Student: A tyrosine sits on a strand at this site, in the company of several arginines. It belongs to the target, an archaeal TrmB family transcriptional regulator with this sequence: MKQDSMECPTEIKELLKVLYNLSTSETEVMYYLCEKEARASEIAEDLNKDRSTVQRYLSKLRATGLVERESIVEEGRKGRHYVYSVSDKEEMKEKVRKRMKEWEEEKLSVLDKI

The starting design is a 63-residue minibinder: SLSGLSLEELREAIKNDDELQARFYDLAFEMRQRGEGAGSSAASAEEYEAFYEKVLRRFAAQN

How does it meet that tyrosine?

Tutor: All the structures here, and all verdicts on whether binding rises, falls or holds, are computed rather than measured. The tyrosine is the target's Y82, and the binder's second helix lays E19, A22 and R23 against it. That helix also meets a basic surface made of target R51, R56, K60, R62, R69 and R80. Each trial makes a swap in the parent, meaning the best design so far, and is compared with it.

Student: What happens with D26Q, on the second helix?

Tutor: It is predicted to bind far more weakly. The binder's D26 forms salt bridges with target R62 and R69 and hydrogen bonds with target S59, including through its backbone. Glutamine is longer and neutral, so it cannot form those bridges, and the variant has no reliable placement on the target.

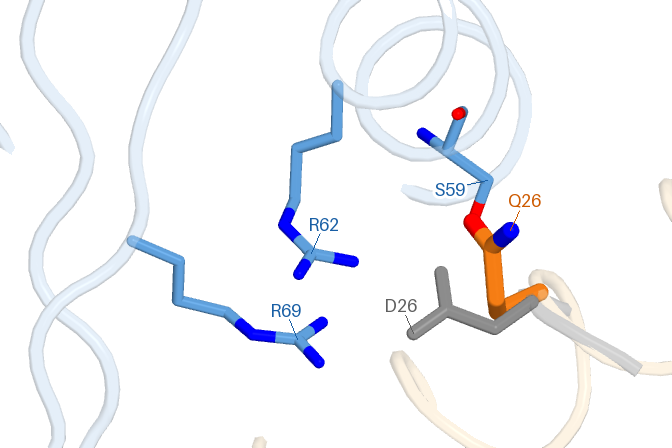
D26Q is laid onto the parent's pose, with the old side chain gray, the new one orange, and target S59, R62 and R69 blue. Each close-up shows one of several predicted models, with close polar atoms joined by dashes; some don't hold up in repeat predictions, and the text doesn't count them.

Student: And D26S?

Tutor: Predicted binding is greatly reduced, and the pose becomes uncertain. Serine can hydrogen bond, but its short, uncharged side chain is probably a poor substitute for a carboxylate between arginines.

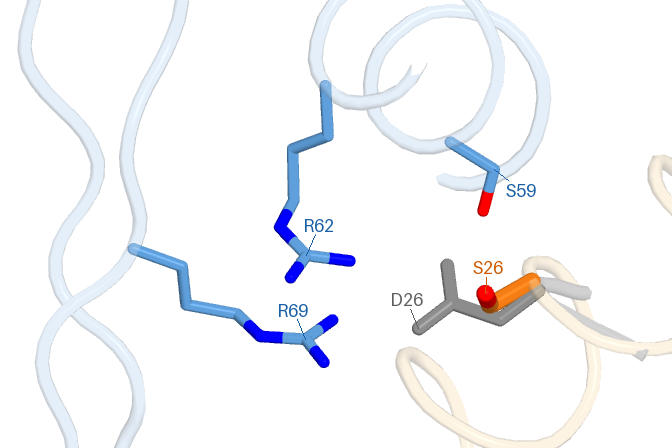
D26S is overlaid on the parent's pose beside target S59, R62 and R69.

Student: How does F29L fare, a turn further along?

Tutor: It is disfavored by the calculation. The binder's F29 rests against target K60 and A63, whereas leucine touches target S59 instead. Both side chains are hydrophobic, so the cost may come from leucine's shorter reach.

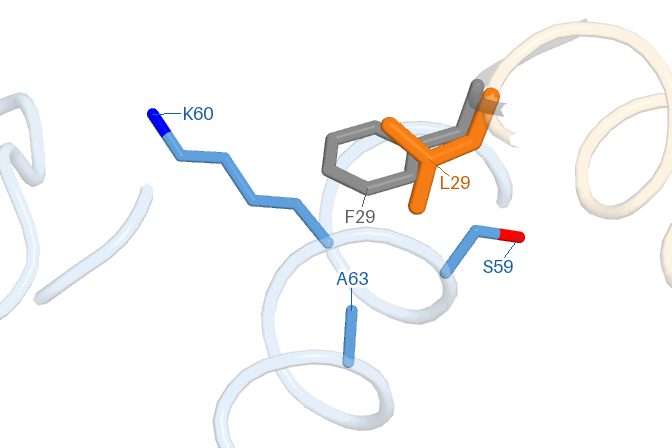
F29L is shown with target S59, K60 and A63.

Student: What about D26T?

Tutor: That swap is predicted to be very harmful. No dependable pose emerges. Threonine lacks the charge that pairs with target R62 and R69, and its branching near the backbone generally suits helices poorly.

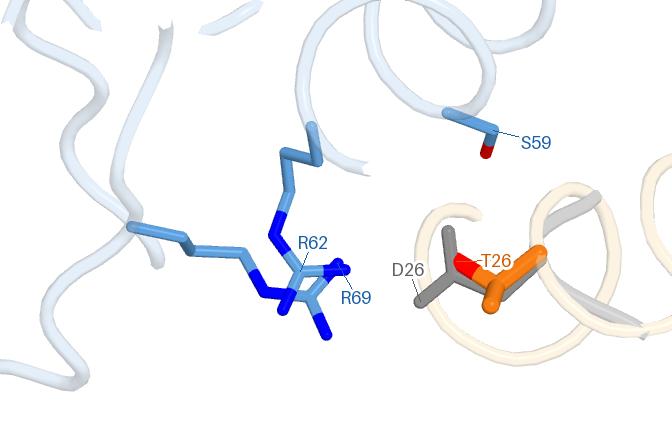
D26T is placed on the parent's pose near target S59, R62 and R69.

Student: What does E19R do, near the start of that helix?

Tutor: It is far inferior by the score. The binder's E19 lies against target R80 and Y82 and hydrogen bonds to the latter. With arginine, the binder cannot be placed with confidence, plausibly because a positive charge now faces the target's R80.

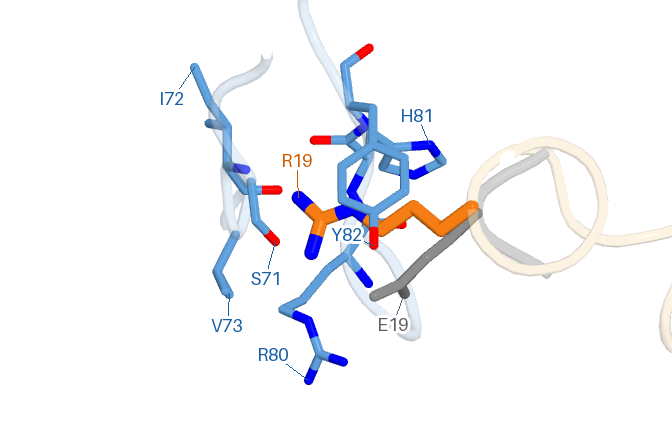
E19R is laid onto the parent's pose among target S71, I72, V73, R80, H81 and Y82.

Student: And E19Y?

Tutor: This variant is predicted to bind more tightly, and it becomes the parent. Tyrosine keeps the packing against target R80 and Y82, although the hydrogen bond disappears. An aromatic ring offers a broad face to both arginine and tyrosine, which may more than repay that loss.

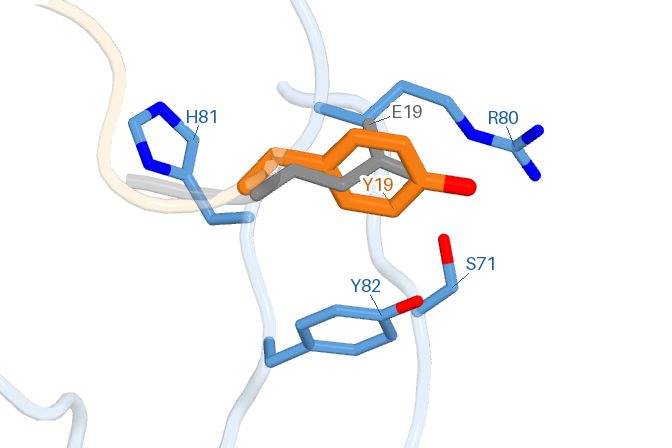
E19Y appears with target S71, R80, H81 and Y82.

Student: What comes of Y52S, in the binder's third helix?

Tutor: Predicted binding is essentially unchanged. The binder's Y52 only grazes target R56, and serine makes no lasting contact, so there seems little to lose. The parent keeps its tyrosine.

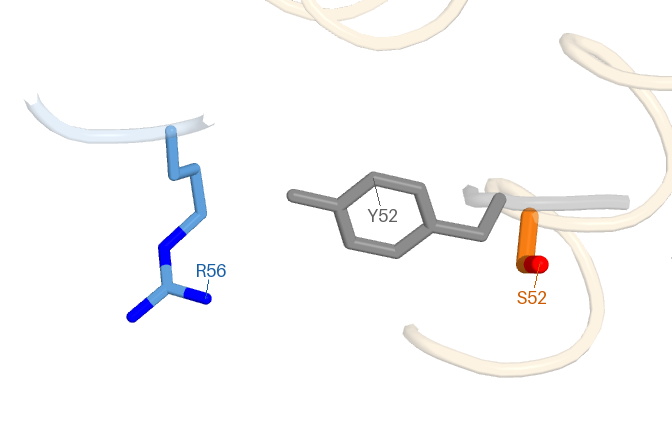
The binder's Y52S swap is shown with target R56.

Student: Back on the second helix, how about F29Q?

Tutor: It is predicted to be harmless, with no clear gain, and is not carried forward. Glutamine retains the contacts with target K60 and A63 and adds target S59. Elsewhere, binder Q21 picks up target S52, while binder D18 stops packing against target R51. Taken with leucine, this suggests that reaching K60 and A63 matters more than having a ring.

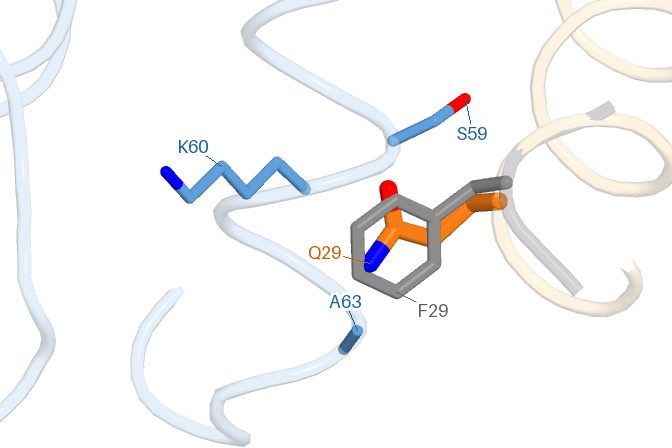
F29Q is drawn beside target S59, K60 and A63.

Student: What does D26S do in the parent that carries Y19?

Tutor: Again it is predicted to bind much more weakly. No convincing pose is found, so the new tyrosine apparently cannot make up for losing the salt bridges to target R62 and R69.

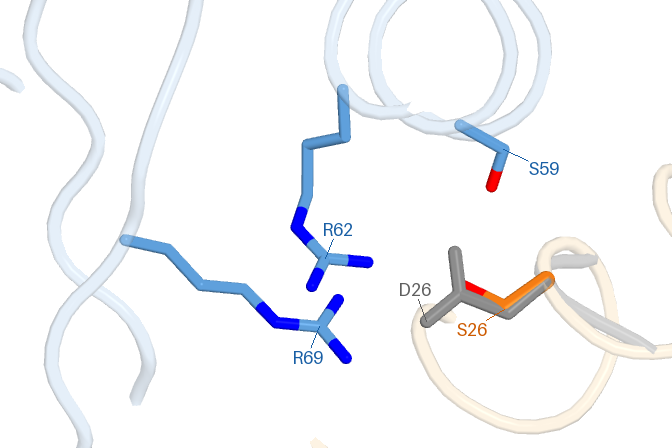
D26S is superimposed on the parent's pose with target S59, R62 and R69.

Student: How does the A22T trial turn out?

Tutor: The calculation strongly disfavors it. The binder's A22, on the second helix, sets its methyl group against target Y82, and threonine leaves the pose in doubt. A larger, branched side chain may crowd that close approach or strain the helix.

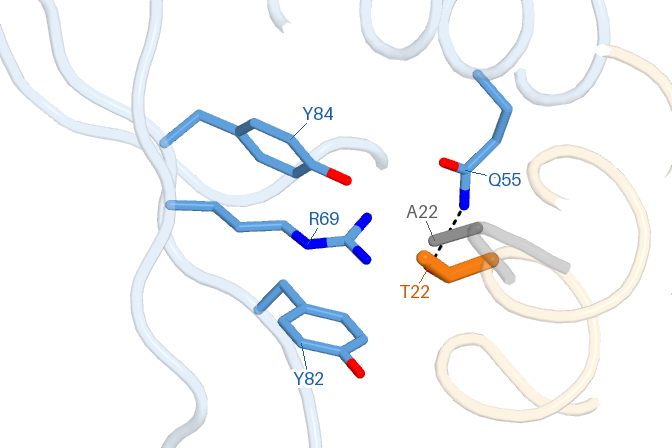
A22T is shown among target Q55, R69, Y82 and Y84.

Student: And D26P?

Tutor: Predicted binding falls sharply, with no trustworthy pose. Proline removes the carboxylate that engages target S59, R62 and R69. It also lacks the backbone amide hydrogen that a helix relies on, so it may distort the binding helix.

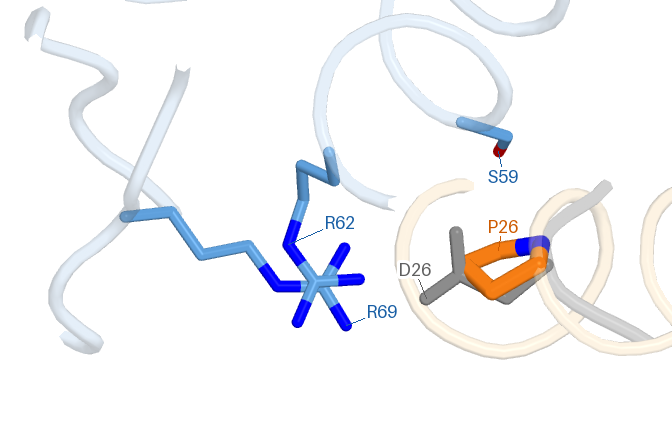
D26P is set on the parent's pose by target S59, R62 and R69.

Student: What about D26A?

Tutor: By the score it is far inferior. The complex is left uncertain. Alanine suits helices well, which points to the missing polar contacts with target S59, R62 and R69 as the likely cost.

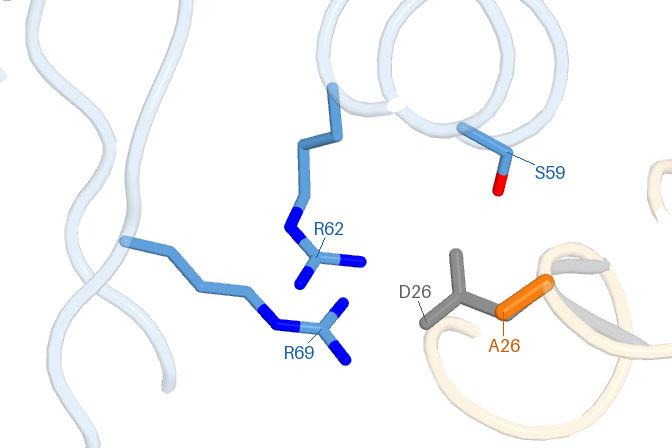
D26A is overlaid on the parent's pose with target S59, R62 and R69.

Student: How does D26E compare?

Tutor: It too is predicted to bind far more weakly. Glutamate keeps the charge but adds a methylene, and no reliable pose results. I infer that target S59, R62 and R69 need the carboxylate at the distance from the helix that aspartate provides.

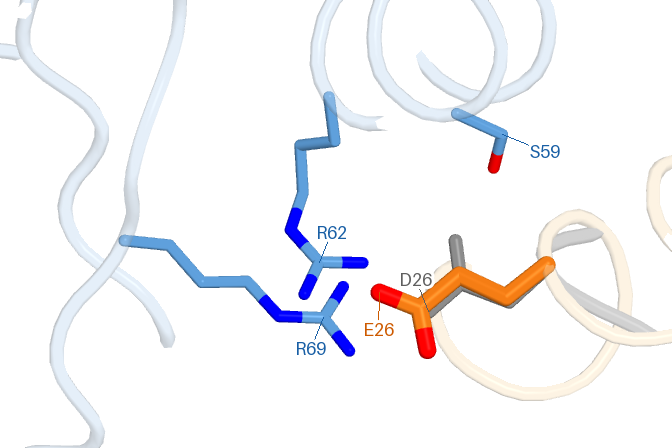
D26E is laid onto the parent's pose next to target S59, R62 and R69.

Student: And D26G?

Tutor: This swap is predicted to be severely harmful. Glycine offers no side chain to the target's arginines and tends to loosen helices. Either effect could explain why the binder has no well-defined placement.

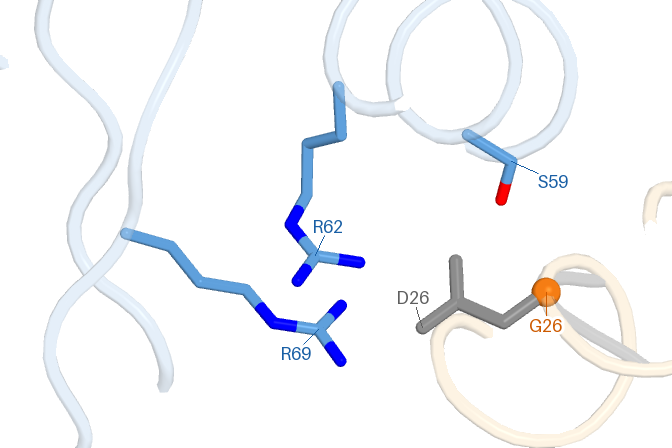
D26G is mapped onto the parent's pose alongside target S59, R62 and R69.

Student: What happens with D18H, early in the second helix?

Tutor: Predicted binding is much reduced. The binder's D18 leans on target R51 and forms a salt bridge with it, while its backbone hydrogen bonds to target Q55. Histidine is bulkier and mostly neutral, probably a poor match for these basic surroundings, and its pose is unresolved.

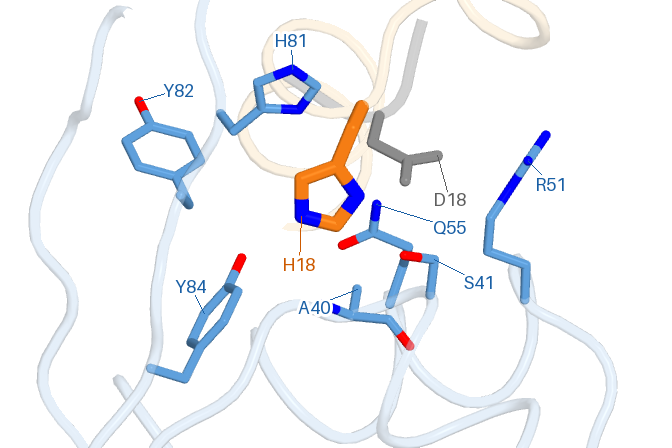
D18H is placed on the parent's pose among target A40, S41, R51, Q55, H81, Y82 and Y84.

Student: What about its neighbor, with Y19P?

Tutor: That is heavily disfavored by the calculation. The ring that lies against target R80 and Y82 is gone, and no credible pose remains. Proline probably cannot cover the same surface, and it also constrains the backbone.

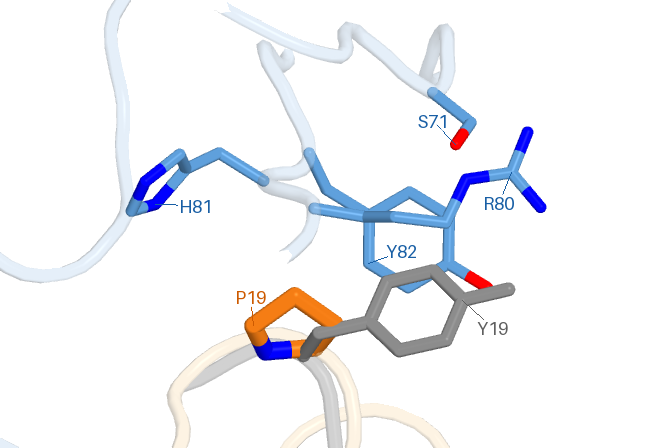
Y19P is overlaid on the parent's pose near target S71, R80, H81 and Y82.

Student: How does Q21A do, on the same helix?

Tutor: Predicted binding stays about the same, so the parent keeps Q21. Alanine touches target Q55 as glutamine does, though binder D18 loses its packing against target R51. The longer side chain seems dispensable in this parent.

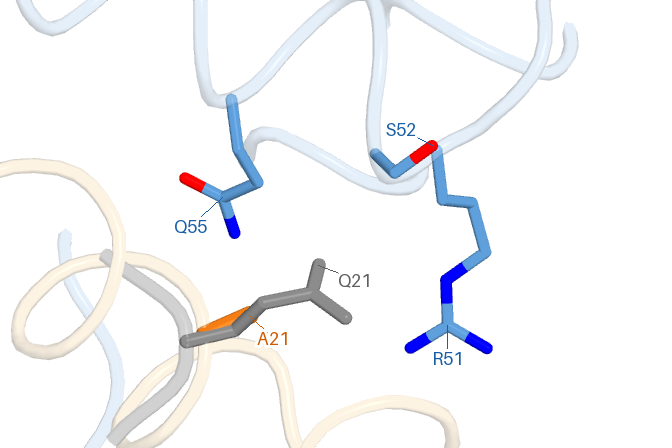
Q21A appears beside target R51, S52 and Q55.

Student: And D18E?

Tutor: It is favored by the calculation and becomes the parent. Where aspartate pairs with target R51, glutamate forms a salt bridge with target R39, packs against target R39 and H81, and hydrogen bonds to the side chain and backbone of target S41. Its own backbone bond to target Q55 persists. Meanwhile, binder Q21 gains a hydrogen bond to that Q55, and binder K15 loses a backbone hydrogen bond to target R51. The extra methylene seems to carry the charge to better partners.

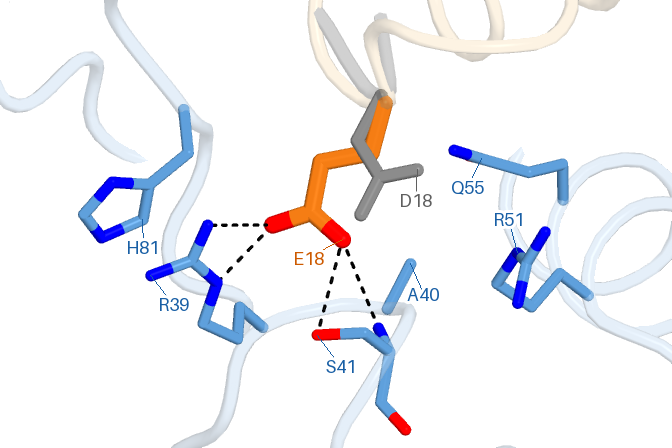
D18E is shown with target R39, A40, S41, R51, Q55 and H81.

Student: Which design is best overall?

Tutor: E19Y+D18E, which is predicted to bind far more tightly than the start and has a confidently modelled interface. Its sequence is: SLSGLSLEELREAIKNDEYLQARFYDLAFEMRQRGEGAGSSAASAEEYEAFYEKVLRRFAAQN

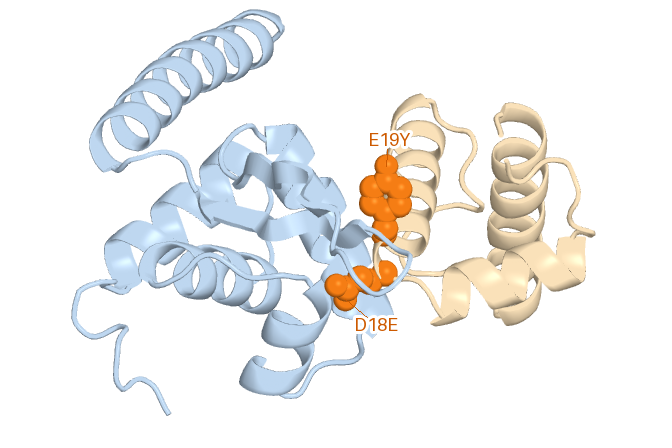
The whole final complex shows the target in pale blue and the binder in pale orange, with the E19Y+D18E side chains as orange spheres.

Student: So what does this target want from a binder?

Tutor: The predictions favor one helix that presents well-placed acids around a patch of close packing. At binder position 26 they favor aspartate, facing target S59, R62 and R69, over every replacement tried, even glutamate. At position 18 they prefer glutamate, which reaches target R39 and S41. Each acid therefore seems to need its own length.

Between the acids, they favor tyrosine at 19 against target R80, H81 and Y82, and a small alanine at 22 against Y82. Binder Y25 lies on target S52, Q55 and R56, though no trial tests it. Position 29 accepts phenylalanine or glutamine, both reaching target K60 and A63. Binder positions 21 and 52 tolerate the smaller residues tried, although those trials precede D18E and the hydrogen bond that Q21 gains with it.

The predictions argue against replacing D26, and against histidine at 18, arginine or proline at 19, threonine at 22 and leucine at 29.